# Antibody recognition of a reactive intermediate/imine deaminase

The target was a reactive intermediate/imine deaminase from Actinomycetota, or possibly one domain of it: MAGPYSVVREAGDLVFVSGQLPIDPETGATPEGIEAQTLVALRNLEAAVISAGLTKDDIVKTTVFMTDFAEFPAMNAAYAGFFGEPYPARSAMEVGALAAGAAIEIEAIARRS

The starting antibody Fv, numbered sequentially along each chain, was: VH: QVQLQESGPGLVKPSETLSLTCTVSGFSIKDSGWHWVRQAPGKGLEWLGVIYVKGPTQYNTPFTSRLTISVDTSKNQFSLKLSSVTAADTAVYYCARTDFYAFAHWGQGTLVTVSS VL: EIVLTQSPDFQSVTPKEKVTITCRASQSVIIWLHWYQQKPDQSPKLLIKHVRHLESGIPSRFSGSGSGTDFTLTINSLEAEDAATYYCQQFLGGQSTFGQGTKLEIK

Folding the sequences together gives this model.
């Protein structure tokens, strides 16, 4: 059962993408390790953006939620490899917990040109 | 360029095991989900299962007792075995590769006929 | 098991018409819904992934829409080469299913 939120919501030229957990949609599994979780969350984010007819290059803002900032350098390396310049504006913060025991969750705002 | 090619016997007797191999070129088998899909003559597409080298193997529920999918990384191949076949298993069998959660690459298909 | 039900099963169509094919899922597949085209004696070809994203080389007359349980494939100005069978497909939680197919024929 889907929760009471839209994965993708359009408002004018802006496209809002709900926070993506690092759960592989095919297997239902969360991979081990922050680097792998970051990549799965980012790929899920990309899938959501393309479902709205955009590409990852249209993402202008991300917000990264992590449960352990000691892992920030490894997260940041995976993140940097996924995006090209110019990078989205970004907030990153440490939180007490995320759903499903995830180490990372990423939301985004994209813009339709 | 990624290419997939099915190979194996085109005729299998009832009650025996149908065995097919998909040879993958242009891409490492270690880095995707590898699927089998079949299509009985005049019918729709039926997903059989998937194997990931570093992940789970999953079978379509009705086939769990008869179906085995395996991978040989040294040959860049994955295989299907379907035991105890009947005429209902006559179909074109396709191998396919997941790319970004969709079946972006397909083999050309091979017809397997189950007949005495 | 998530059952995908397409409508219609068959449609006889005239070139230049707008054609709409629907796919209804028995439970939400969110955005994990894809469309394939299959011409006679050929392998399926991915047209659209993730509801709306056209694969490279697919003509812009094809478009997709929907979310959750209700999805649509639209061909805005049908061409003769579009006569084929169309399938929707989902893959969630280790199980994939296809719709039963929609066959388009030229009148």
């Amino acid at each position: 059962m889907a929760g009471p939120y839209s994965v993708v919501r359009e408002a004018g030229d802006l496209v809002f993408v709900s926070g993506q957990l690092p759960i592989d949609p095919e297997t239902g599994a969360t991979p081990e390790g922050i680097e792998a979780q970051t990549l799965v969350a980012l790929r899920n984010l990309e899938a959501a953006v393309i479902s709205a007819g955009l590409t990852k290059d249209d993402i202008v803002k991300t917000t990264v939620f992590m449960t352990d900032f000691a892992e920030f350098p490894a997260m940041n390396a995976a993140y940097a490899g996924f995006f090209g310049e110019p990078y989205p504006a970004r907030s990153a913060m440490e939180v007490g917990a995320l759903a499903a025991g995830a180490a990372i969750e990423i939301e985004a705002i994209a813009r339709r040109s | 360029q990624v290419q997939l090619q099915e190979s194996g016997p085109g005729l299998v007797k009832p009650s025996e095991t149908l065995s097919l191999t998909c040879t993958v070129s242009g891409f490492s088998i270690k880095d995707s989900g590898w699927h089998w899909v079949r299509q009985a003559p005049g019918k729709g597409l039926e997903w059989l299962g998937v194997i990931y080298v570093k992940g789970p193997t999953q079978y379509n529920t009705p086939f769990t007792s008869r179906l085995t999918i395996s991978v040989d990384t040294s040959k860049n191949q994955f295989s299907l075995k379907l035991s105890s076949v009947t005429a209902a298993d006559t179909a074109v069998y396709y191998c396919a590769r997941t790319d970004f959660y969709a079946f972006a690459h397909w083999g050309q298909g091979t017809l397997v006929t189950v007949s005495s | 098991e998530i059952v995908l039900t397409q409508s219609p099963d068959f449609q006889s169509v005239t070139p230049k018409e707008k054609v709409t094919i629907t796919c209804r899922a028995s439970q939400s597949v969110i955005i994990w819904l894809h469309w394939y085209q299959q011409k006679p004696d050929q392998s399926p070809k991915l047209l659209i992934k993730h509801v709306r994203h056209l694969e490279s080389g697919i003509p812009s007359r094809f478009s997709g829409s929907g979310s959750g349980t209700d999805f649509t494939l639209t061909i805005n100005s049908l061409e003769a080469e579009d006569a084929a069978t169309y399938y929707c497909q989902q893959f969630l939680g280790g199980q994939s299913t296809f719709g039963q197919g929609t066959k388009l024929e030229i009148k």

All structures here were modeled, and every effect on binding is a prediction rather than a measurement.

## The heavy and light CDR3 loops

The first trial made heavy Phe100→Leu in CDR-H3. The phenyl ring had rested on a target helix, against Arg43, Glu46, Ala47 and Ile50. Predicted binding was improved, and the variant became the baseline, the design on which further substitutions were made. Leucine kept target Arg43, Glu46 and Ala47 but gave up Ile50 in this model, while heavy Tyr52 gained packing against target Glu26. A smaller, flexible hydrophobic group may have fitted the helix surface more easily than a rigid ring.

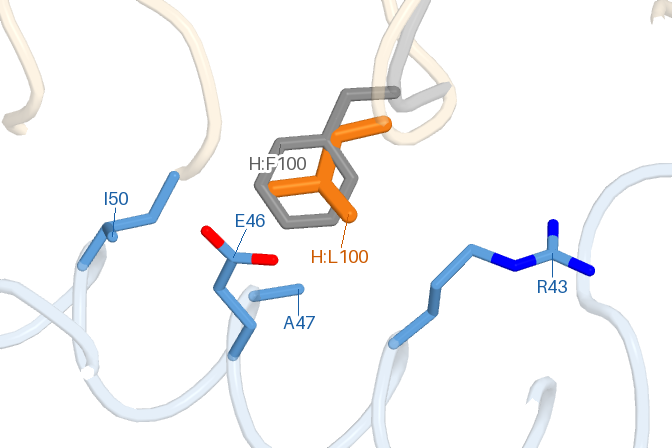
Heavy Phe100→Leu is shown with the old side chain in gray, the new one in orange, and target Arg43, Glu46, Ala47 and Ile50 in blue. These views use one predicted model apiece and draw its polar contacts as dashes; the text counts only contacts that most of the models share.

The second trial introduced light Phe91→Ile in CDR-L3, where phenylalanine had lain against Glu26 in a target loop. The variant was superior by the score and was carried forward. Isoleucine packed against target Pro25 instead, and new hydrogen bonds joined heavy His35 to target Glu26 and heavy Tyr52 to target Asp24. Elsewhere, light Arg52 lost its salt bridge to target Glu10 and its hydrogen bond to the backbone of target Ala52. Removing the ring probably let the acidic loop settle closer to polar groups of the heavy chain, outweighing those losses.

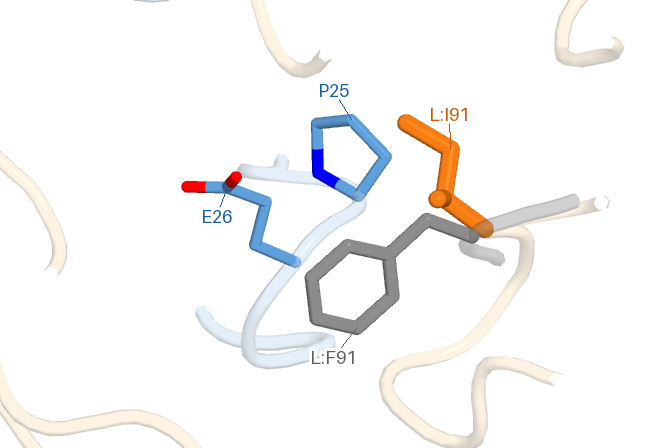
Light Phe91→Ile is shown beside target Pro25 and Glu26.

## The CDR2 flanks

The third trial tested light Arg52→Asn in CDR-L2. In the baseline, arginine lay across target Ser51, Ala52 and Gly53 at the end of the helix and hydrogen-bonded to the Ser51 backbone. The substitution was disfavored by the calculation, so arginine stayed. Asparagine preserved the bond and the packing at target Ser51 but no longer reached Ala52 or Gly53, and light Lys49 lost contact with target Ile50. The length of arginine seems to have mattered, and perhaps its charge as well.

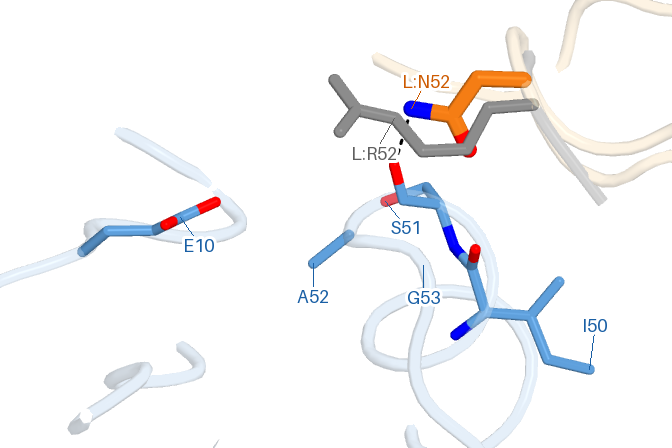
Light Arg52→Asn is shown with target Glu10, Ile50, Ser51, Ala52 and Gly53.

In the fourth trial, heavy Gln58→Lys replaced a CDR-H2 residue that hydrogen-bonded to the backbone of target Thr27. Predicted binding was essentially unchanged, and the baseline was retained. Lysine leaned on target Thr27 without forming the bond. That bond was probably worth little, as is common where water can serve as an alternative partner.

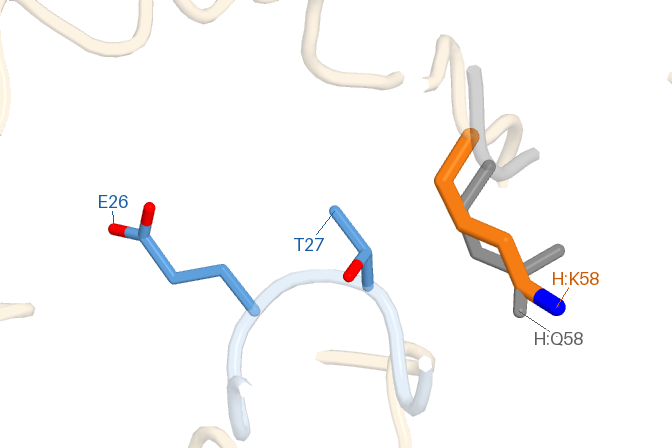
Heavy Gln58→Lys is shown near target Glu26 and Thr27.

## Between the target loop and helix

The fifth trial made heavy Tyr101→Gln. This CDR-H3 tyrosine spanned two parts of the target, touching Pro25 and Glu26 in the loop and Arg43 in the helix, and hydrogen-bonding to Asn44. The substitution was predicted to be strongly deleterious and was dropped. The complex could not be modeled reliably, so no new contacts could be assigned. Glutamine can form hydrogen bonds, but it presumably could not replace the broad ring that linked loop and helix.

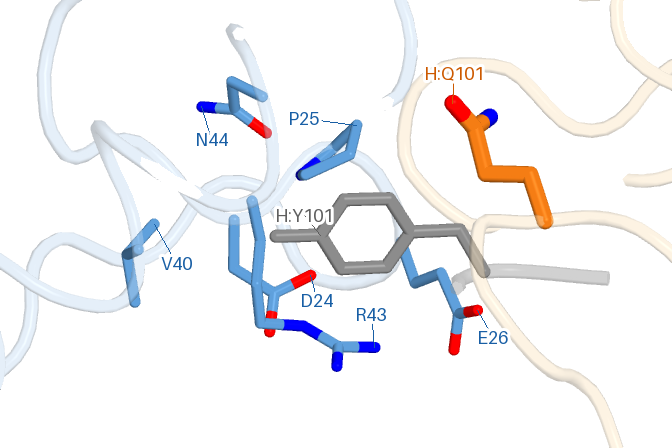
Heavy Tyr101→Gln is shown among target Asp24, Pro25, Glu26, Val40, Arg43 and Asn44.

The sixth trial combined heavy Tyr101→Val + light Ser28→Thr + light Gly93→Asp. The tyrosine held the contacts just described, whereas light Ser28 in CDR-L1 only grazed target Ala2, and light Gly93 in CDR-L3 brushed target Pro25 and Gly28. The variant was far inferior by the score and was not kept. Its placement on the target was uncertain. Loss of the tyrosine was a plausible cause in view of the preceding trial, but the effects of the three substitutions could not be separated.

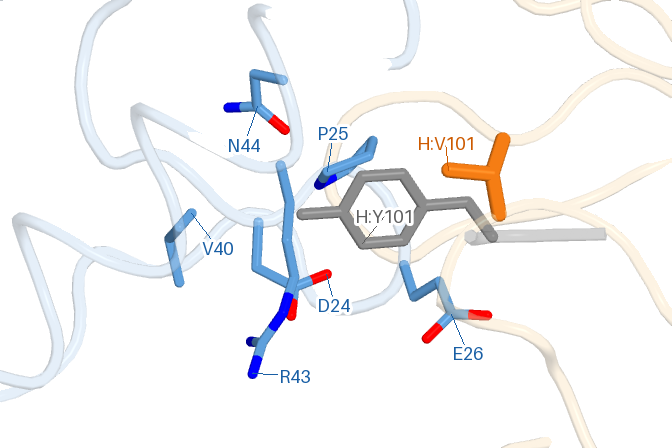
Heavy Tyr101→Val, with the variant laid onto the earlier design's pose, is shown among target Asp24, Pro25, Glu26, Val40, Arg43 and Asn44.

## The light chain along the helix

The seventh trial introduced light Ile31→Asp in CDR-L1, where isoleucine covered the small helical residues Ala47, Ala48 and Ser51 of the target. Predicted binding was greatly reduced, and isoleucine was retained. No dependable binding geometry emerged. Aspartate would have removed nonpolar packing and pressed a charge against a patch with no countercharge, probably at a high cost in lost hydration.

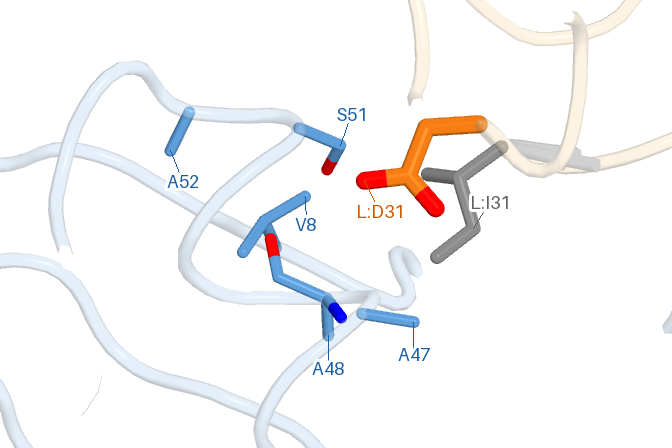
Light Ile31→Asp, with the variant superimposed on the earlier design's pose, is shown with target Val8, Ala47, Ala48, Ser51 and Ala52.

The eighth trial joined light Ile31→Val + light His53→Val + light Gly93→Ser. Light Ile31 covered the same patch, light His53 in CDR-L2 rested on target Ile50, and light Gly93 made only glancing contact with the target loop. The calculation strongly disfavored the combination, and the baseline stood. Again the model gave no trustworthy arrangement of the partners. Shortening two side chains that faced the helix may have loosened the fit, although no single substitution could be blamed.

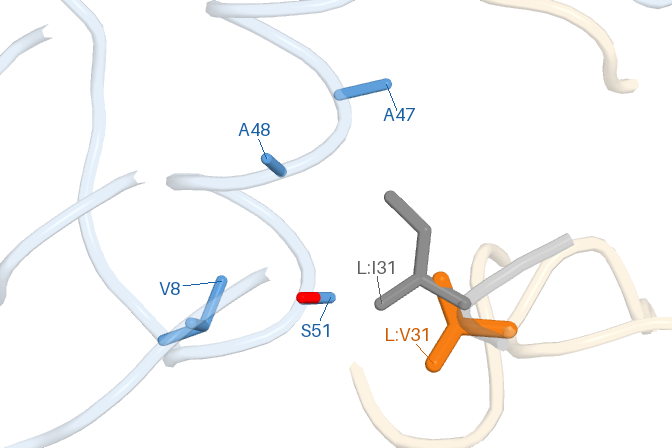
Light Ile31→Val is shown with target Val8, Ala47, Ala48 and Ser51.

The ninth trial made light His53→Trp alone, enlarging the ring that met target Ile50. This variant was far inferior by the score and was set aside. Tryptophan kept target Ile50 and extended to Gly53 and Thr55, while the framework residue light Lys49 lost its own contact with target Ile50. The indole may have crowded its neighbors, but the contacts did not explain so large a penalty.

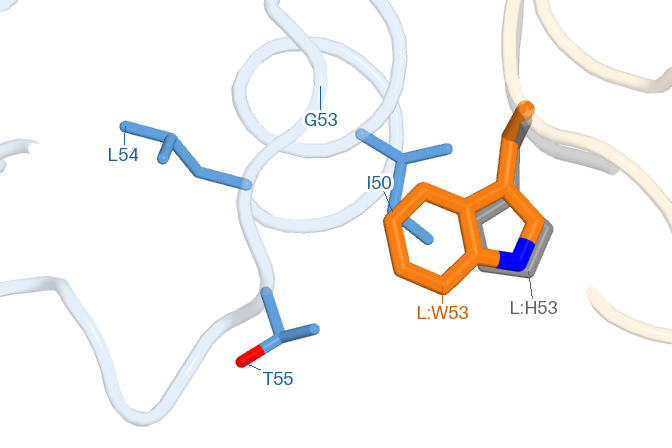
Light His53→Trp is shown with target Ile50, Gly53, Leu54 and Thr55.

## CDR-H2 and the acidic loop

The tenth trial tested heavy Tyr52→Lys. The tyrosine had hydrogen-bonded to target Asp24 and Glu26 and packed against Thr27. Predicted binding was greatly improved, and this variant became the baseline. Lysine formed salt bridges with both carboxylates and lay against target Glu26 and Thr27. The likely reason was charge complementarity: a flexible cation suited two closely spaced acids better than a neutral hydroxyl did, while its methylene groups still supplied packing.

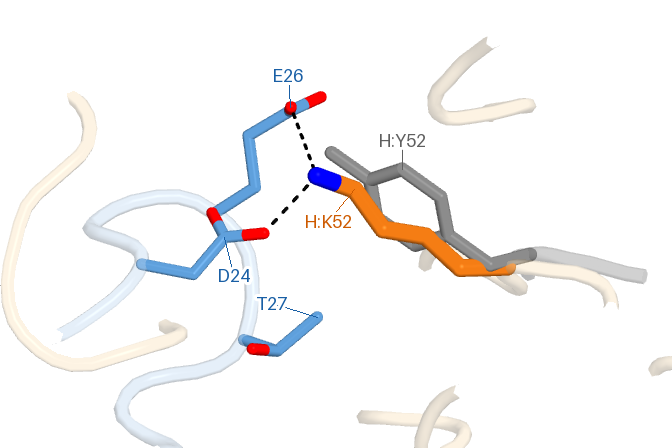
Heavy Tyr52→Lys is shown with target Asp24, Glu26 and Thr27.

## The rim and the target's amino terminus

The eleventh trial combined heavy Phe103→Leu + light Ile30→Glu + light His53→Gly. Heavy Phe103 in CDR-H3 had no persistent contact with the target, light Ile30 in CDR-L1 touched target Val7, and light His53 touched target Ile50. The set was predicted to be beneficial, and all three substitutions entered the baseline.

Heavy Leu103 likewise made no lasting contact, light Glu30 still met target Val7, and light Gly53 only skimmed target Ile50. Light Ile31 gained contact with target Val7, and light Arg52 regained its salt bridge to target Glu10. Heavy Leu100 drew away from target Ala47 and from Ile50, a contact that had varied between models. A small shift of the whole interface may have been responsible, but the gain could not be assigned to any one substitution.

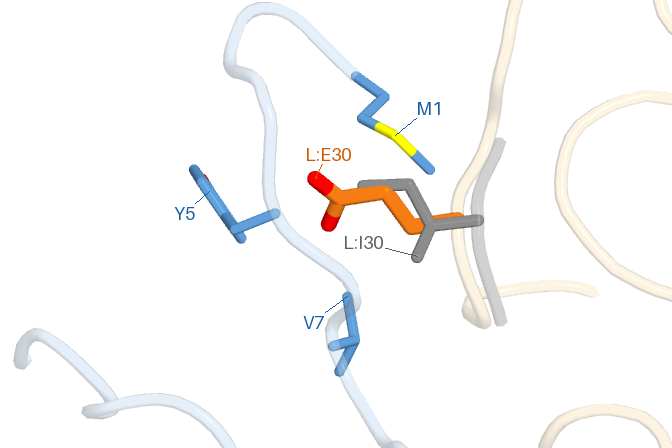
Light Ile30→Glu is shown with target Met1, Tyr5 and Val7.

The twelfth trial made light Glu30→Met, replacing the glutamate that lay against target Val7. The substitution was predicted to be neutral, and glutamate remained. Methionine kept target Val7 and also reached Ala2. Since charged and nonpolar side chains fared alike, the charge at this position was unlikely to have driven the previous gain.

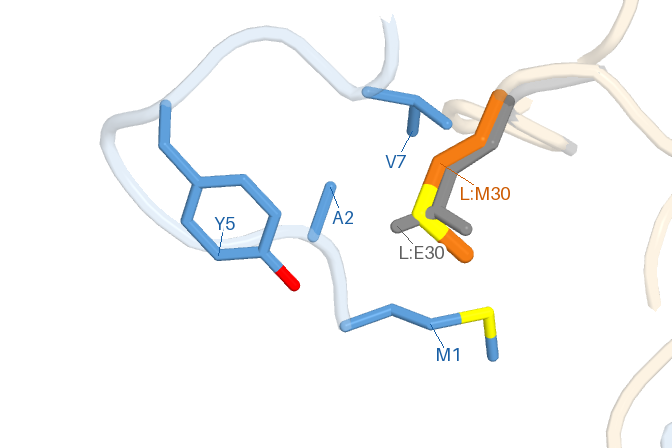
Light Glu30→Met is shown with target Met1, Ala2, Tyr5 and Val7.

The thirteenth trial introduced light Gly93→Glu at a residue whose backbone now hydrogen-bonded to the backbone of target Pro25. Predicted binding was about unchanged, so glycine was kept. Glutamate preserved that bond and added one to the backbone of target Met1. The main chain apparently did the useful work here, and a bond to a probably mobile terminus added little. At least in this baseline, the position had room for a side chain.

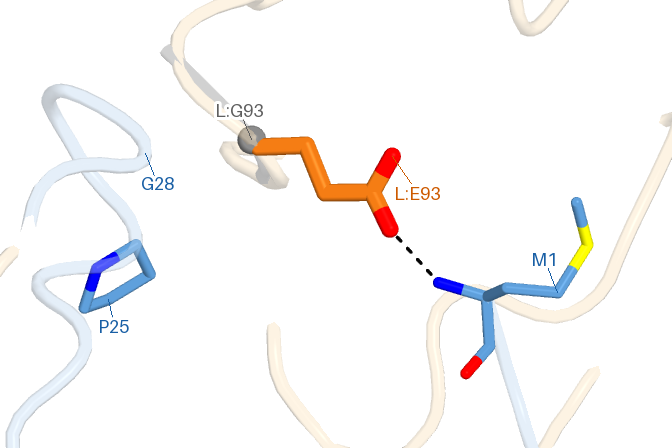
Light Gly93→Glu is shown with target Met1, Pro25 and Gly28.

## Heavy-chain hydrogen bonds to the loop

The fourteenth trial applied heavy Gln58→Lys to the current baseline, in which glutamine both packed against target Thr27 and bonded to its backbone. The calculation neither favored nor disfavored the substitution, and it was not adopted. As before, lysine touched target Thr27 without the hydrogen bond. Unlike heavy Lys52, it formed no salt bridge, which suggested that positive charge near this loop helped only when it reached the carboxylates.

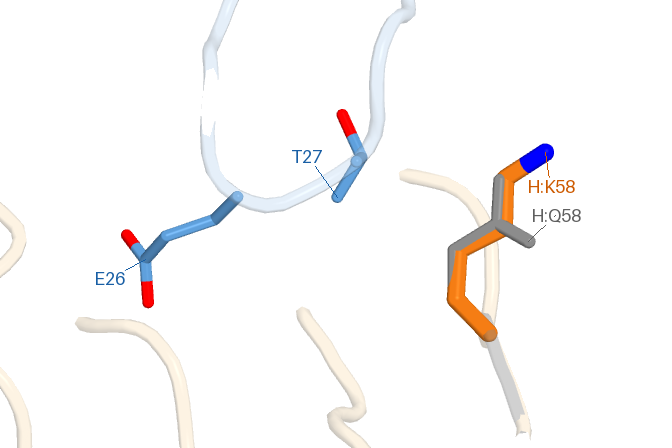
Heavy Gln58→Lys is shown beside target Glu26 and Thr27.

The fifteenth trial made heavy Thr98→Ser in CDR-H3, where threonine both hydrogen-bonded to and packed against target Glu26. The variant was roughly equivalent by the score, and threonine stayed. Serine retained the hydrogen bond but not the packing, and heavy Pro56 lost contact with target Ala29. The methyl group therefore appeared dispensable when the hydroxyl was preserved.

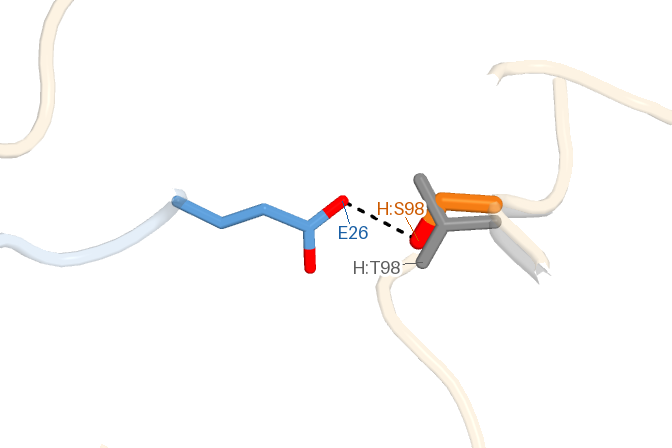
Heavy Thr98→Ser is shown with target Glu26.

## The interface as a whole

The best design was the baseline established in the eleventh trial, carrying heavy Tyr52→Lys + heavy Phe100→Leu + heavy Phe103→Leu + light Ile30→Glu + light His53→Gly + light Phe91→Ile. It was far superior to the starting antibody by the score, and its interface was modeled with confidence.

Its sequence was: VH: QVQLQESGPGLVKPSETLSLTCTVSGFSIKDSGWHWVRQAPGKGLEWLGVIKVKGPTQYNTPFTSRLTISVDTSKNQFSLKLSSVTAADTAVYYCARTDLYALAHWGQGTLVTVSS VL: EIVLTQSPDFQSVTPKEKVTITCRASQSVEIWLHWYQQKPDQSPKLLIKHVRGLESGIPSRFSGSGSGTDFTLTINSLEAEDAATYYCQQILGGQSTFGQGTKLEIK

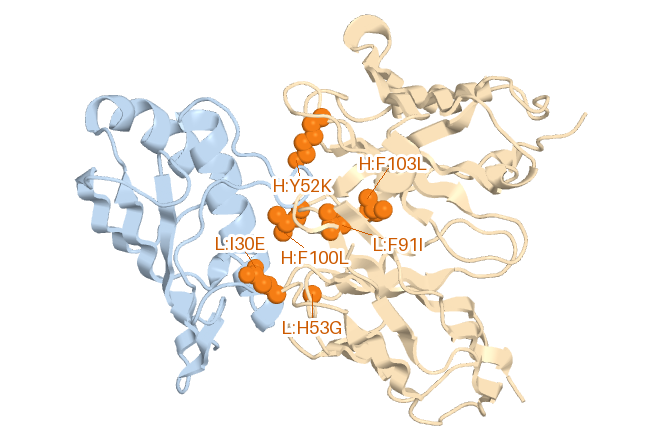
The whole final complex is shown with the target in pale blue, the binder in pale orange, and the side chains that differ from the start as orange spheres.

The predictions favored a binder that held both the target's acidic loop and its neighboring helix. At the loop, they favored a cation at heavy position 52 that reached target Asp24 and Glu26, accompanied by hydrogen bonds to Glu26 from heavy His35 and a small hydroxyl residue at heavy 98. Between loop and helix they favored tyrosine at heavy 101, with the untested light Trp32 also spanning the two. Along the helix, they favored a hydrophobic isoleucine at light 31 and a long arginine at light 52, within reach of target Glu10. Aliphatic side chains were preferred to phenylalanine at heavy 100 and light 91.

Heavy 58, light 30 and light 93 tolerated the single substitutions tried, without predicted gain. The calculations argued against removing the ring at heavy 101, placing an acid at light 31, shortening light 52, or putting a bulky tryptophan at light 53, even though it touched more of the target.